Biochemist: The antibody covers a strand-and-loop surface and the C-terminal tail of the molybdopterin synthase sulfur carrier subunit.

Target sequence: MNKVIFFAQIRELIGTECIMLEASQLSVSCLIEQLSKRGDQWLLAFKESSVLCAVNQTLVDFNYIVQEGDEIAFFPPVTGG

Starting Fv: VH: QVQLVQSGAEVKKPGSSVKVSCKASGGTFSNFAFSWVRQAPGQGLEWMGWILVRINIRNYAQKFQGRVIITADESSNTAYMELNSLKSEDTAVYYCAKDAGYYDDEGYYIVLGSLEIWGQGTMVTVSS VL: DIVLTQTPLSLPVSLGDQASISCRSSQSYVDSKGNTYLHWYLQKPGQSPKLLIYKVSNRASGVPDRFSGSGSGTDFTLKISRVEAEDLGVYFCSQLDYRGDITFGAGTKLELK

A model of the two together, with the target as the first chain:
């Protein structure tokens, strides 16, 4: 089981700050694809180049393979405007 | 005014580790982002990673992934960079620098990559 | 994996000359609000780098108006309208990409003829 945490406008778009799901052995890109299928607001929140991912508080690329017990966080790009 | 004061020079053997400190004064430490940048003698600047203090999220340059650990201690207003498995090629001046970015009221953290305040640098020499 | 290419690597000048330094990025990045995170620093001998220009064209606090930045896409320029002795040193460009990674150019040394 993995805890998935959502920050900032991602949290606001989808209406929840965290979920529990089984993501072990998925790449981050596969996980994003699954989360995007949950609804229109999820698809909007997870559009390509609109999110960053941290695993256990360190940014990872989308090729990272989720491990058992990993805590996963999604947040918007670090640049603002 | 924000000021950054780094720990003193270090001489290390290959295979060992070094931990450089960066104490901040002024401002609100929890709202800061810090980058670590190194400069080998006669060479250019090389970014190593950053940390967002308040949410404790870090990003490492791929070259240093697995060898670098960047942390922050809010109780002492101090950021740290630890580099493990040192090699002679790691001989450099190590800088901490505060990003001009900020953490807004809506929960966004904004990293600008413009390093507005720099520490004085810490010389780390790796030799046998 | 952005590469910033600075030219020239060395720029000999006389005091009072105009100087121009180029930074070319291997990949453009413009955020959703139109911002480009291309910055310039000066490092004087024996000192830490100092921010001069942020986001292409904005002078940092305390930087004289003889410094100006320009450019778009992948091509950026730093100009010094009249070089003074305090301007001598090494100039670096840097870029923040969408992933939050920072890249520096190799530097341009501004030195007296």
């Amino acid at each position: 089981m993995n805890k998935v945490i959502f920050f900032a406008q991602i949290r606001e778009l989808i209406g929840t700050e965290c979920i529990m799901l089984e993501a072990s052995q998925l790449s981050v890109s596969c996980l994003i694809e699954q989360l995007s299928k949950r609804g229109d607001q999820w698809l909007l929140a997870f559009k390509e180049s609109s999110v960053l991912c941290a695993v256990n508080q360190t940014l990872v690329d989308f090729n990272y393979i989720v491990q058992e017990g990993d805590e996963i966080a999604f947040f918007p790009p670090v640049t603002g405007g | 005014q924000v000021q950054l004061v780094q720990s003193g020079a270090e001489v290390k053997k290959p295979g060992s580790s070094v931990k450089v400190s960066c104490k901040a004064s002024g401002g609100t430490f929890s709202n800061f982002a810090f980058s670590w940048v190194r400069q080998a003698p006669g060479q250019g600047l090389e970014w190593m990673g950053w940390i967002l203090v308040r949410i404790n999220i870090r990003n490492y340059a791929q070259k240093f992934q697995g060898r670098v650990i960047i942390t922050a201690d809010e109780s002492s207003n101090t950021a740290y960079m630890e580099l493990n498995s040192l090699k002679s090629e790691d001989t450099a001046v190590y800088y901490c620098a505060k990003d001009a970015g900020y953490y807004d009221d809506e929960g966004y953290y904004i990293v600008l990559g413009s390093l507005e305040i720099w520490g004085q640098g810490t010389m780390v020499t790796v030799s046998s | 994996d952005i590469v910033l290419t600075q030219t020239p690597l060395s720029l000999p000048v006389s005091l009072g000359d105009q100087a121009s330094i180029s930074c070319r990025s291997s990949q453009s990045y413009v955020d959703s609000k139109g911002n480009t995170y291309l910055h310039w620093y000066l490092q004087k001998p024996g000192q830490s780098p100092k921010l001069l220009i942020y986001k292409v064209s904005n002078r940092a606090s305390g930087v004289p108006d003889r410094f100006s930045g320009s450019g778009s896409g992948t091509d950026f320029t730093l100009k010094i309208s009249r070089v003074e002795a305090e301007d001598l040193g090494v100039y670096f460009c840097s870029q923040l990409d969408y992933r939050g990674d920072i890249t520096f150019g190799a530097g341009t040394k501004l030195e007296l003829k």

What holds them together?

Structural biologist: CDR-H2 lies along Q57 to L59, CDR-H3 reaches A8, Q9, P76 and V78, and the light chain surrounds T79. All structures and rankings here come from prediction, not measurement. H: and L: mark the heavy and light chains, each numbered sequentially; unprefixed residues are the target's.

Biochemist: How does H:N59→T/L:R99→K fare?

Structural biologist: It ranks far worse, with no reliable pose. Originally, H:N59 in CDR-H2 rests against L59, and L:R99 in CDR-L3 grazes L52, L59, V60 and D61. Lysine keeps the charge, so charge alone apparently cannot preserve this arrangement.

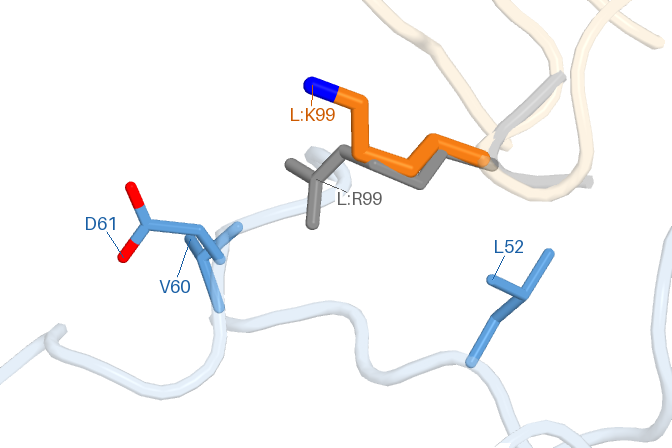
L:R99→K on the starting pose near L52, V60 and D61, with the old side chain gray, the new orange and target residues blue. Dashes in these pictures mark polar contacts in a single prediction; the text follows the consensus of the predictions, so the two can differ.

Biochemist: And H:Y108→I/L:Y37→D?

Structural biologist: It is expected to hurt badly, and the pose becomes uncertain. H:Y108 in CDR-H3 lies against A8, Q9 and P76 and hydrogen-bonds to Q9; L:Y37 in CDR-L1 touches T79. Either ring could be missed.

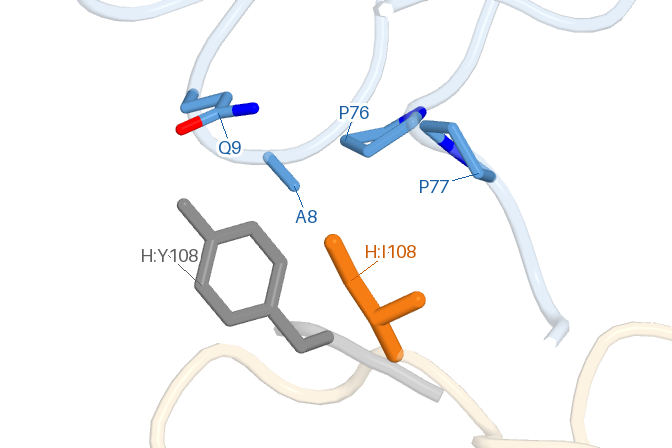
H:Y108→I with A8, Q9, P76 and P77.

Biochemist: What about H:I57→F/L:K33→Q?

Structural biologist: That ranks much worse, without a dependable pose. H:I57 nestles against Q57, L59 and F75, while L:K33 has no lasting contact, so I suspect phenylalanine fits poorly.

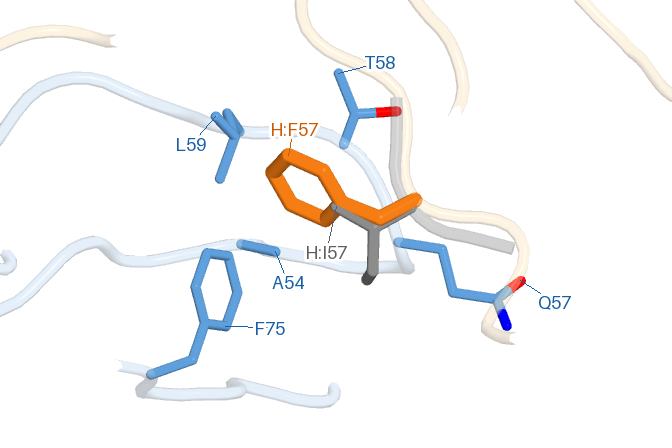
H:I57→F on the starting pose, near A54, Q57, L59 and F75.

Biochemist: H:I57→T/H:Y108→L?

Structural biologist: It is predicted to destabilize the complex severely, leaving its geometry unclear. Threonine brings a hydroxyl toward L59 and F75, and leucine cannot hydrogen-bond to Q9 through its side chain. Their effects are inseparable here.

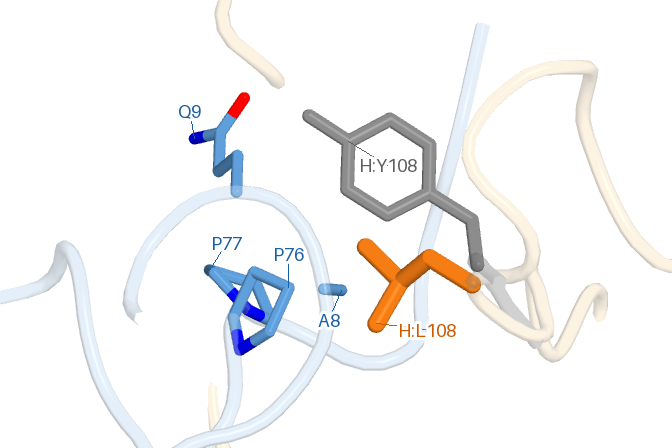
H:Y108→L on the starting pose, near A8, Q9 and P76.

Biochemist: How about H:N56→E/L:G100→V?

Structural biologist: Far worse in rank, with no trustworthy placement. H:N56 hydrogen-bonds to Q57, and L:G100 in CDR-L3 skims V78. Glutamate may disturb that bond, or valine may crowd the loop.

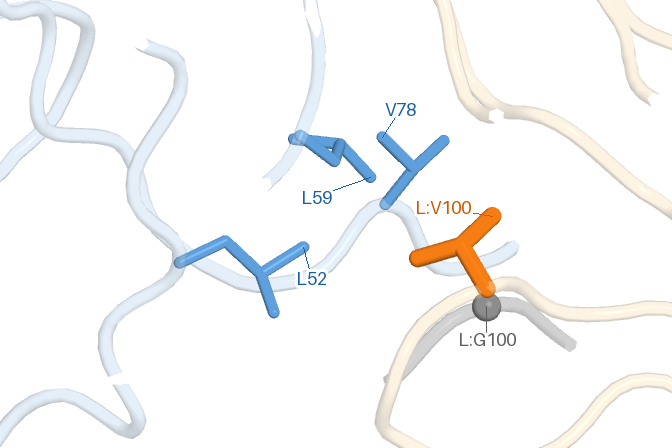
L:G100→V with L52, L59 and V78.

Biochemist: H:N59→S/L:Y29→N/L:R99→K?

Structural biologist: This is also expected to hurt greatly, and no clear pose emerges. Serine offers L59 less surface, asparagine may not reach T79 as L:Y29's hydrogen bond does, and the lysine swap recurs.

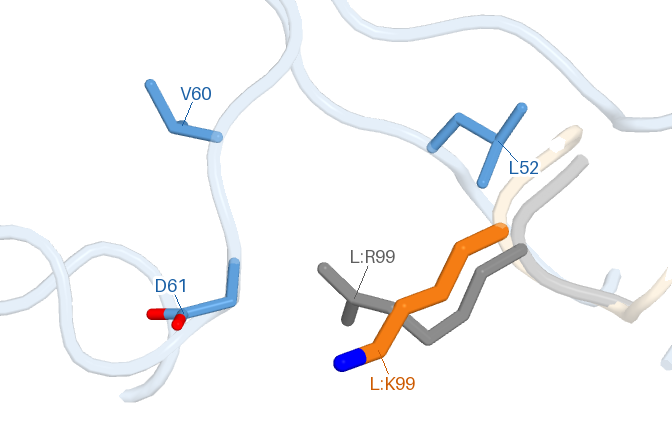
L:R99→K with L52, V60 and D61.

Biochemist: What happens with H:Y108→G/H:S114→E/L:L96→I?

Structural biologist: It ranks better and becomes the current lead. Glycine gives up the tyrosine's contacts and only brushes A8. L:I96 still touches T79, and H:114 stays off the target. Elsewhere, H:I55 gains packing with F7, H:I57 with A54, and L:Y98 with L52. A more flexible CDR-H3 may let neighbouring loops settle, though no swap is isolated.

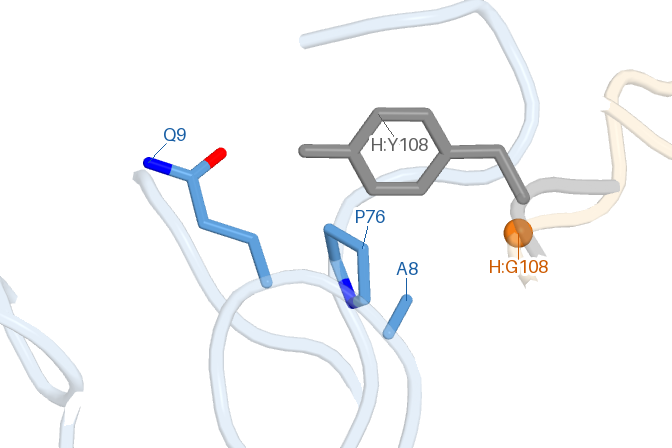
H:Y108→G with A8, Q9 and P76.

Biochemist: And H:I57→Y/L:Y29→T/L:D97→Q?

Structural biologist: It ranks far below the current lead, with no convincing pose. Tyrosine may suit the space by A54, Q57 and F75 poorly. L:Y29's bond to T79 is also at risk, whereas L:D97 only grazes T79.

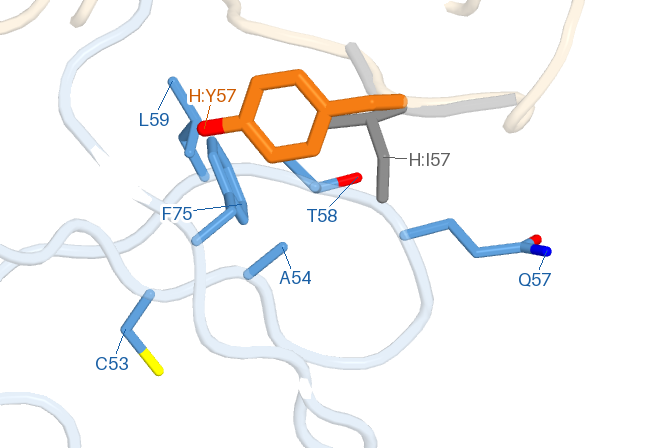
H:I57→Y on the lead's pose, near A54, Q57 and F75.

Biochemist: H:N59→Y/H:E106→K/L:R99→G?

Structural biologist: That is predicted to be strongly destabilizing, and the pose is unresolved. In the current lead, L:R99 leans on L52 and forms a salt bridge with D61; glycine can do neither. Tyrosine adds bulk beside L59, while H:E106 has no steady contact to lose.

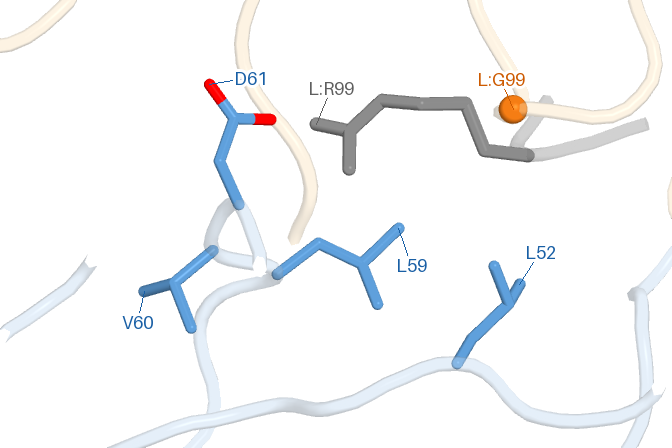
L:R99→G on the lead's pose, near L52 and D61.

Biochemist: What about H:N56→R/H:R58→S?

Structural biologist: It ranks worse. H:R56 loses the asparagine's hydrogen bond to Q57. H:S58 keeps the backbone pairing with Q57 and L59, but drops the arginine's additional bond to Q57's backbone and its packing against T58. H:I57 also loses Q57. Backbone pairing alone seems insufficient.

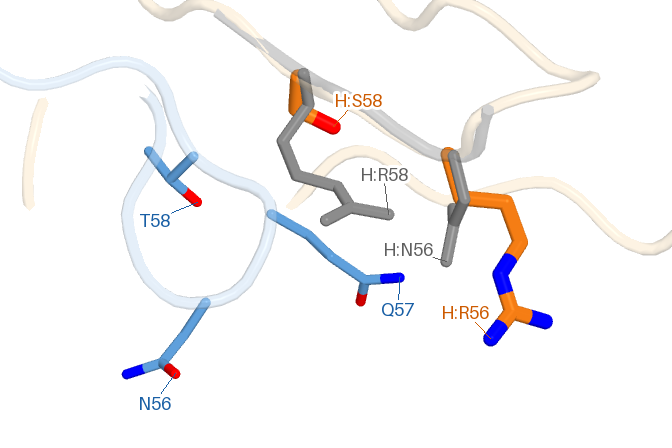
H:N56→R/H:R58→S with N56, Q57 and T58.

Biochemist: L:D31→E/L:Y98→F/L:R99→F?

Structural biologist: It is expected to hurt considerably. L:31 still skims the tail, and L:F98 keeps L52 and P77 while adding S49. L:F99 loses the D61 salt bridge and most of its contact with L52, making it my main suspect.

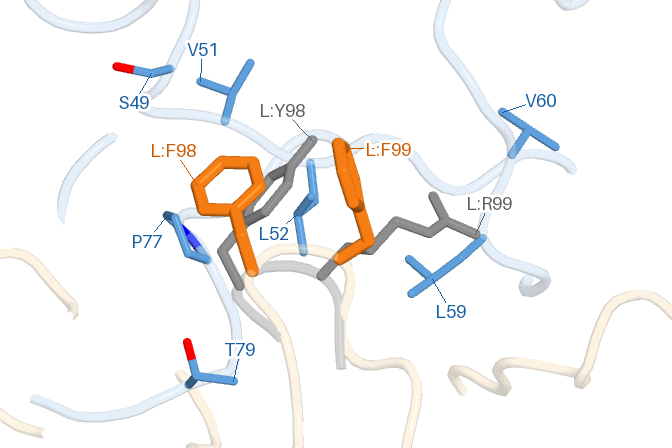
L:Y98→F/L:R99→F with S49, L52, L59 and P77.

Biochemist: And H:I55→M/L:R99→F?

Structural biologist: Again it ranks far worse. Methionine retains F7, and phenylalanine retains L52, yet the salt bridge is gone. That suggests hydrophobic contact cannot replace what arginine supplies.

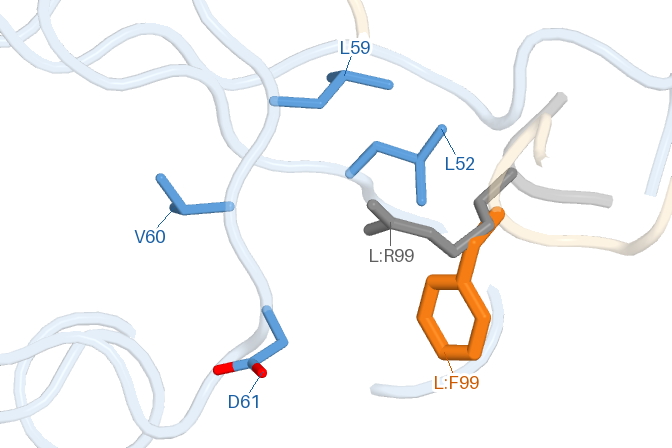
L:R99→F with L52, L59, V60 and D61.

Biochemist: H:N56→L/L:Y37→E/L:Y98→D?

Structural biologist: The complex is predicted to be greatly destabilized. Leucine loses the Q57 hydrogen bond. L:E37 gives up both packing and a backbone bond with T79, and L:D98 leaves L52 and P77, nonpolar partners ill suited to a carboxylate, and just grazes T79. H:R58 also loosens from Q57 and T58.

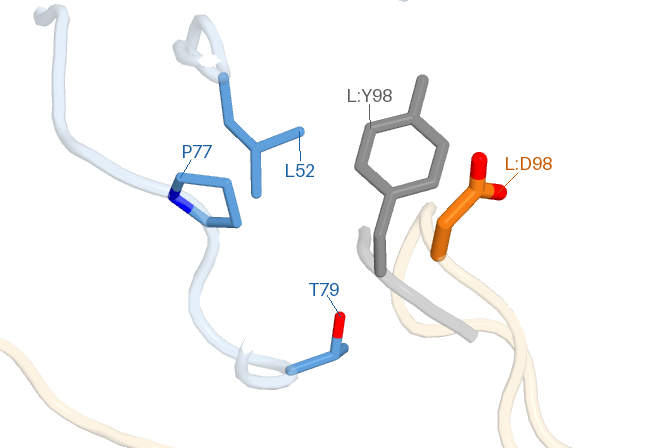
L:Y98→D with L52, P77 and T79.

Biochemist: How does H:G107→N/H:Y109→F do?

Structural biologist: It is expected to help, and takes over as the current lead. The old residues brush A8 and V78; the new ones make no steady contact. However, H:I110 and H:L112 now pack against V78 in place of H:V111, and H:L112 pairs with its backbone, while H:I57 loses Q57. The benefit may come from repositioning CDR-H3.

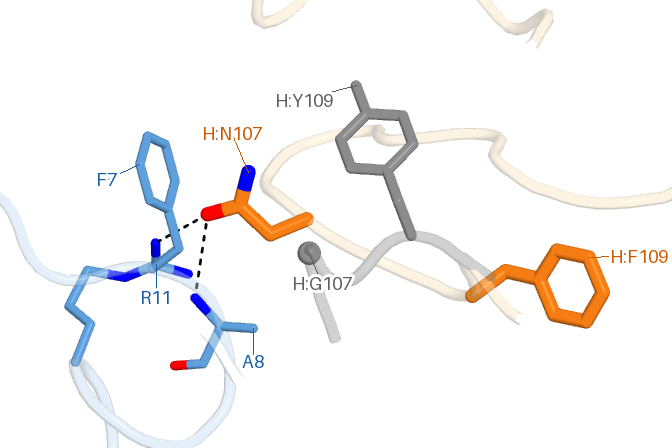
H:G107→N/H:Y109→F with F7, A8 and R11.

Biochemist: H:R54→K/H:D99→H/H:Y102→E?

Structural biologist: This ranks better, so all three carry forward. None of these CDR-H2 and CDR-H3 positions steadily touches the target, before or after. H:I110 gains A8, but the contacts otherwise leave the result unexplained.

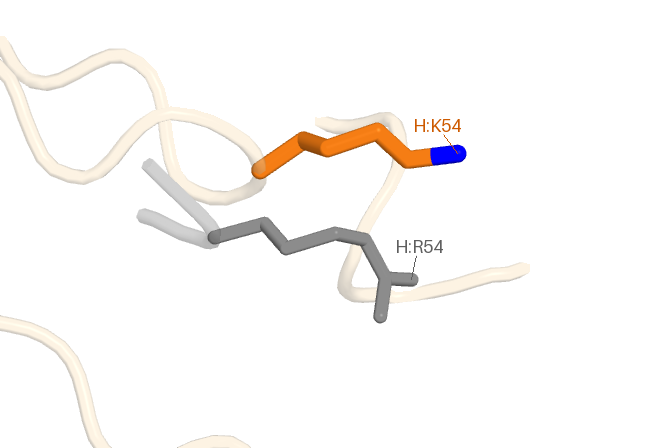
H:R54→K, with no target residue near enough to show.

Biochemist: What about L:S32→G/L:Y98→F?

Structural biologist: It ranks about level, so the current lead stays. L:32 loses a faint touch on G81. L:F98 preserves the packing with L52 and P77 and the backbone bond with V78, so the tyrosine's hydroxyl looks dispensable.

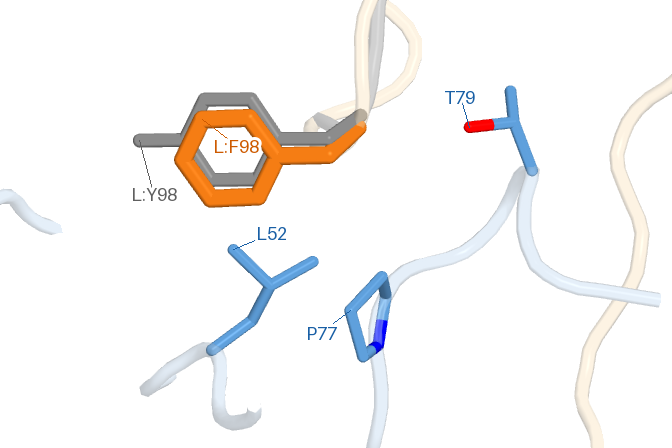
L:Y98→F with L52, P77 and T79.

Biochemist: H:L52→F/H:N56→K/L:Y37→F?

Structural biologist: That is expected to hurt. H:F52 presses closer to V78, but H:W50 and H:I110 lose it. H:56 grazes Q57 either way, while H:R58 loses a bond there. L:F37 still covers T79 and G80 but cannot hydrogen-bond to G80's backbone. New tail contacts from H:L112, L:D31 and L:K55 apparently do not compensate.

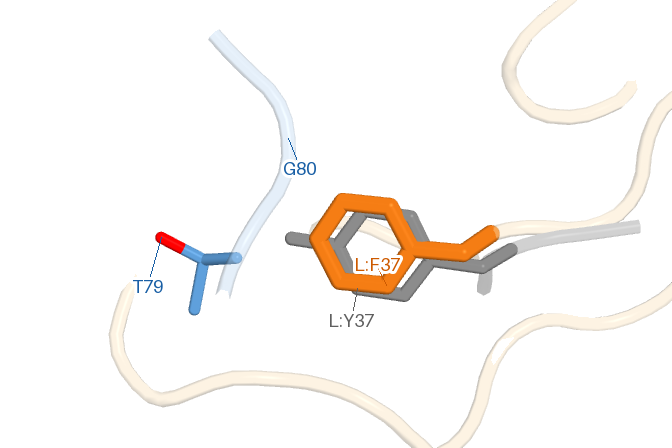
L:Y37→F with T79 and G80.

Biochemist: And H:G108→L/H:F109→W/L:S32→Y?

Structural biologist: The ranking is essentially unchanged, and the current lead stands. H:L108 trades glycine's backbone bond with Q9 for packing against A8 and E12. H:W109 and L:Y32 both lose contact with G81. Gains and losses may cancel.

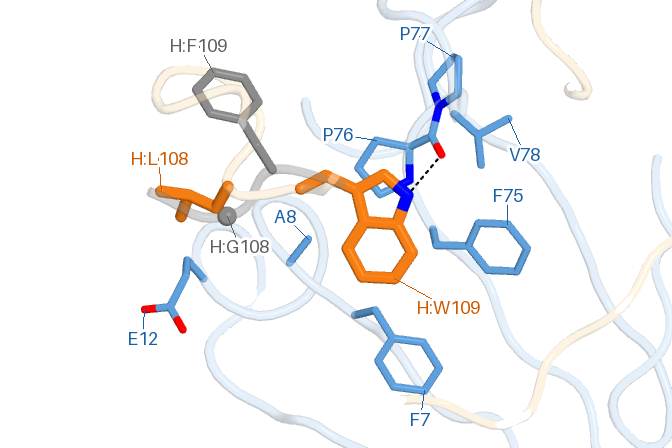
H:G108→L/H:F109→W with A8, E12, P76 and V78.

Biochemist: Which design comes out best?

Structural biologist: The one combining H:Y108→G/H:S114→E/L:L96→I, H:G107→N/H:Y109→F and H:R54→K/H:D99→H/H:Y102→E. It ranks far better than the start, with a confidently modelled interface.

Its sequence: VH: QVQLVQSGAEVKKPGSSVKVSCKASGGTFSNFAFSWVRQAPGQGLEWMGWILVKINIRNYAQKFQGRVIITADESSNTAYMELNSLKSEDTAVYYCAKHAGEYDDENGFIVLGELEIWGQGTMVTVSS VL: DIVLTQTPLSLPVSLGDQASISCRSSQSYVDSKGNTYLHWYLQKPGQSPKLLIYKVSNRASGVPDRFSGSGSGTDFTLKISRVEAEDLGVYFCSQIDYRGDITFGAGTKLELK

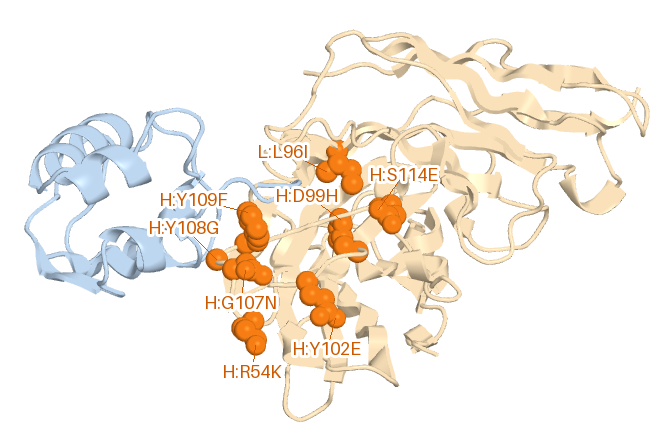
The final complex, with the target pale blue, the binder pale orange and changed side chains as orange spheres.

Biochemist: So what does this target want?

Structural biologist: The predictions favor a grip on both the Q57 to L59 stretch and the tail. In CDR-H2, H:R58 pairs with the target's backbone and rests on T58, hydrophobic H:I55 and H:I57 cover F7, A54 and F75, and H:W50 and H:N59 meet L59. In CDR-H3, aliphatic H:I110 and H:L112 hold V78, while H:Y103 and acidic H:D105 engage R11.

On the light chain, they favor hydrogen-bonding tyrosines at L:29 and L:37 for T79 and G80, an aliphatic L:96 against T79, an aromatic L:98 over L52 and P77, and arginine at L:99, although its D61 salt bridge is not evident in the final model.

They argue against acids at L:37 or L:98 and against replacing H:N56, H:I57, H:N59 or L:R99, with the caveat that these swaps always came alongside others. The room for change lies mostly in CDR-H3, where gains seem to come from how the loop sits.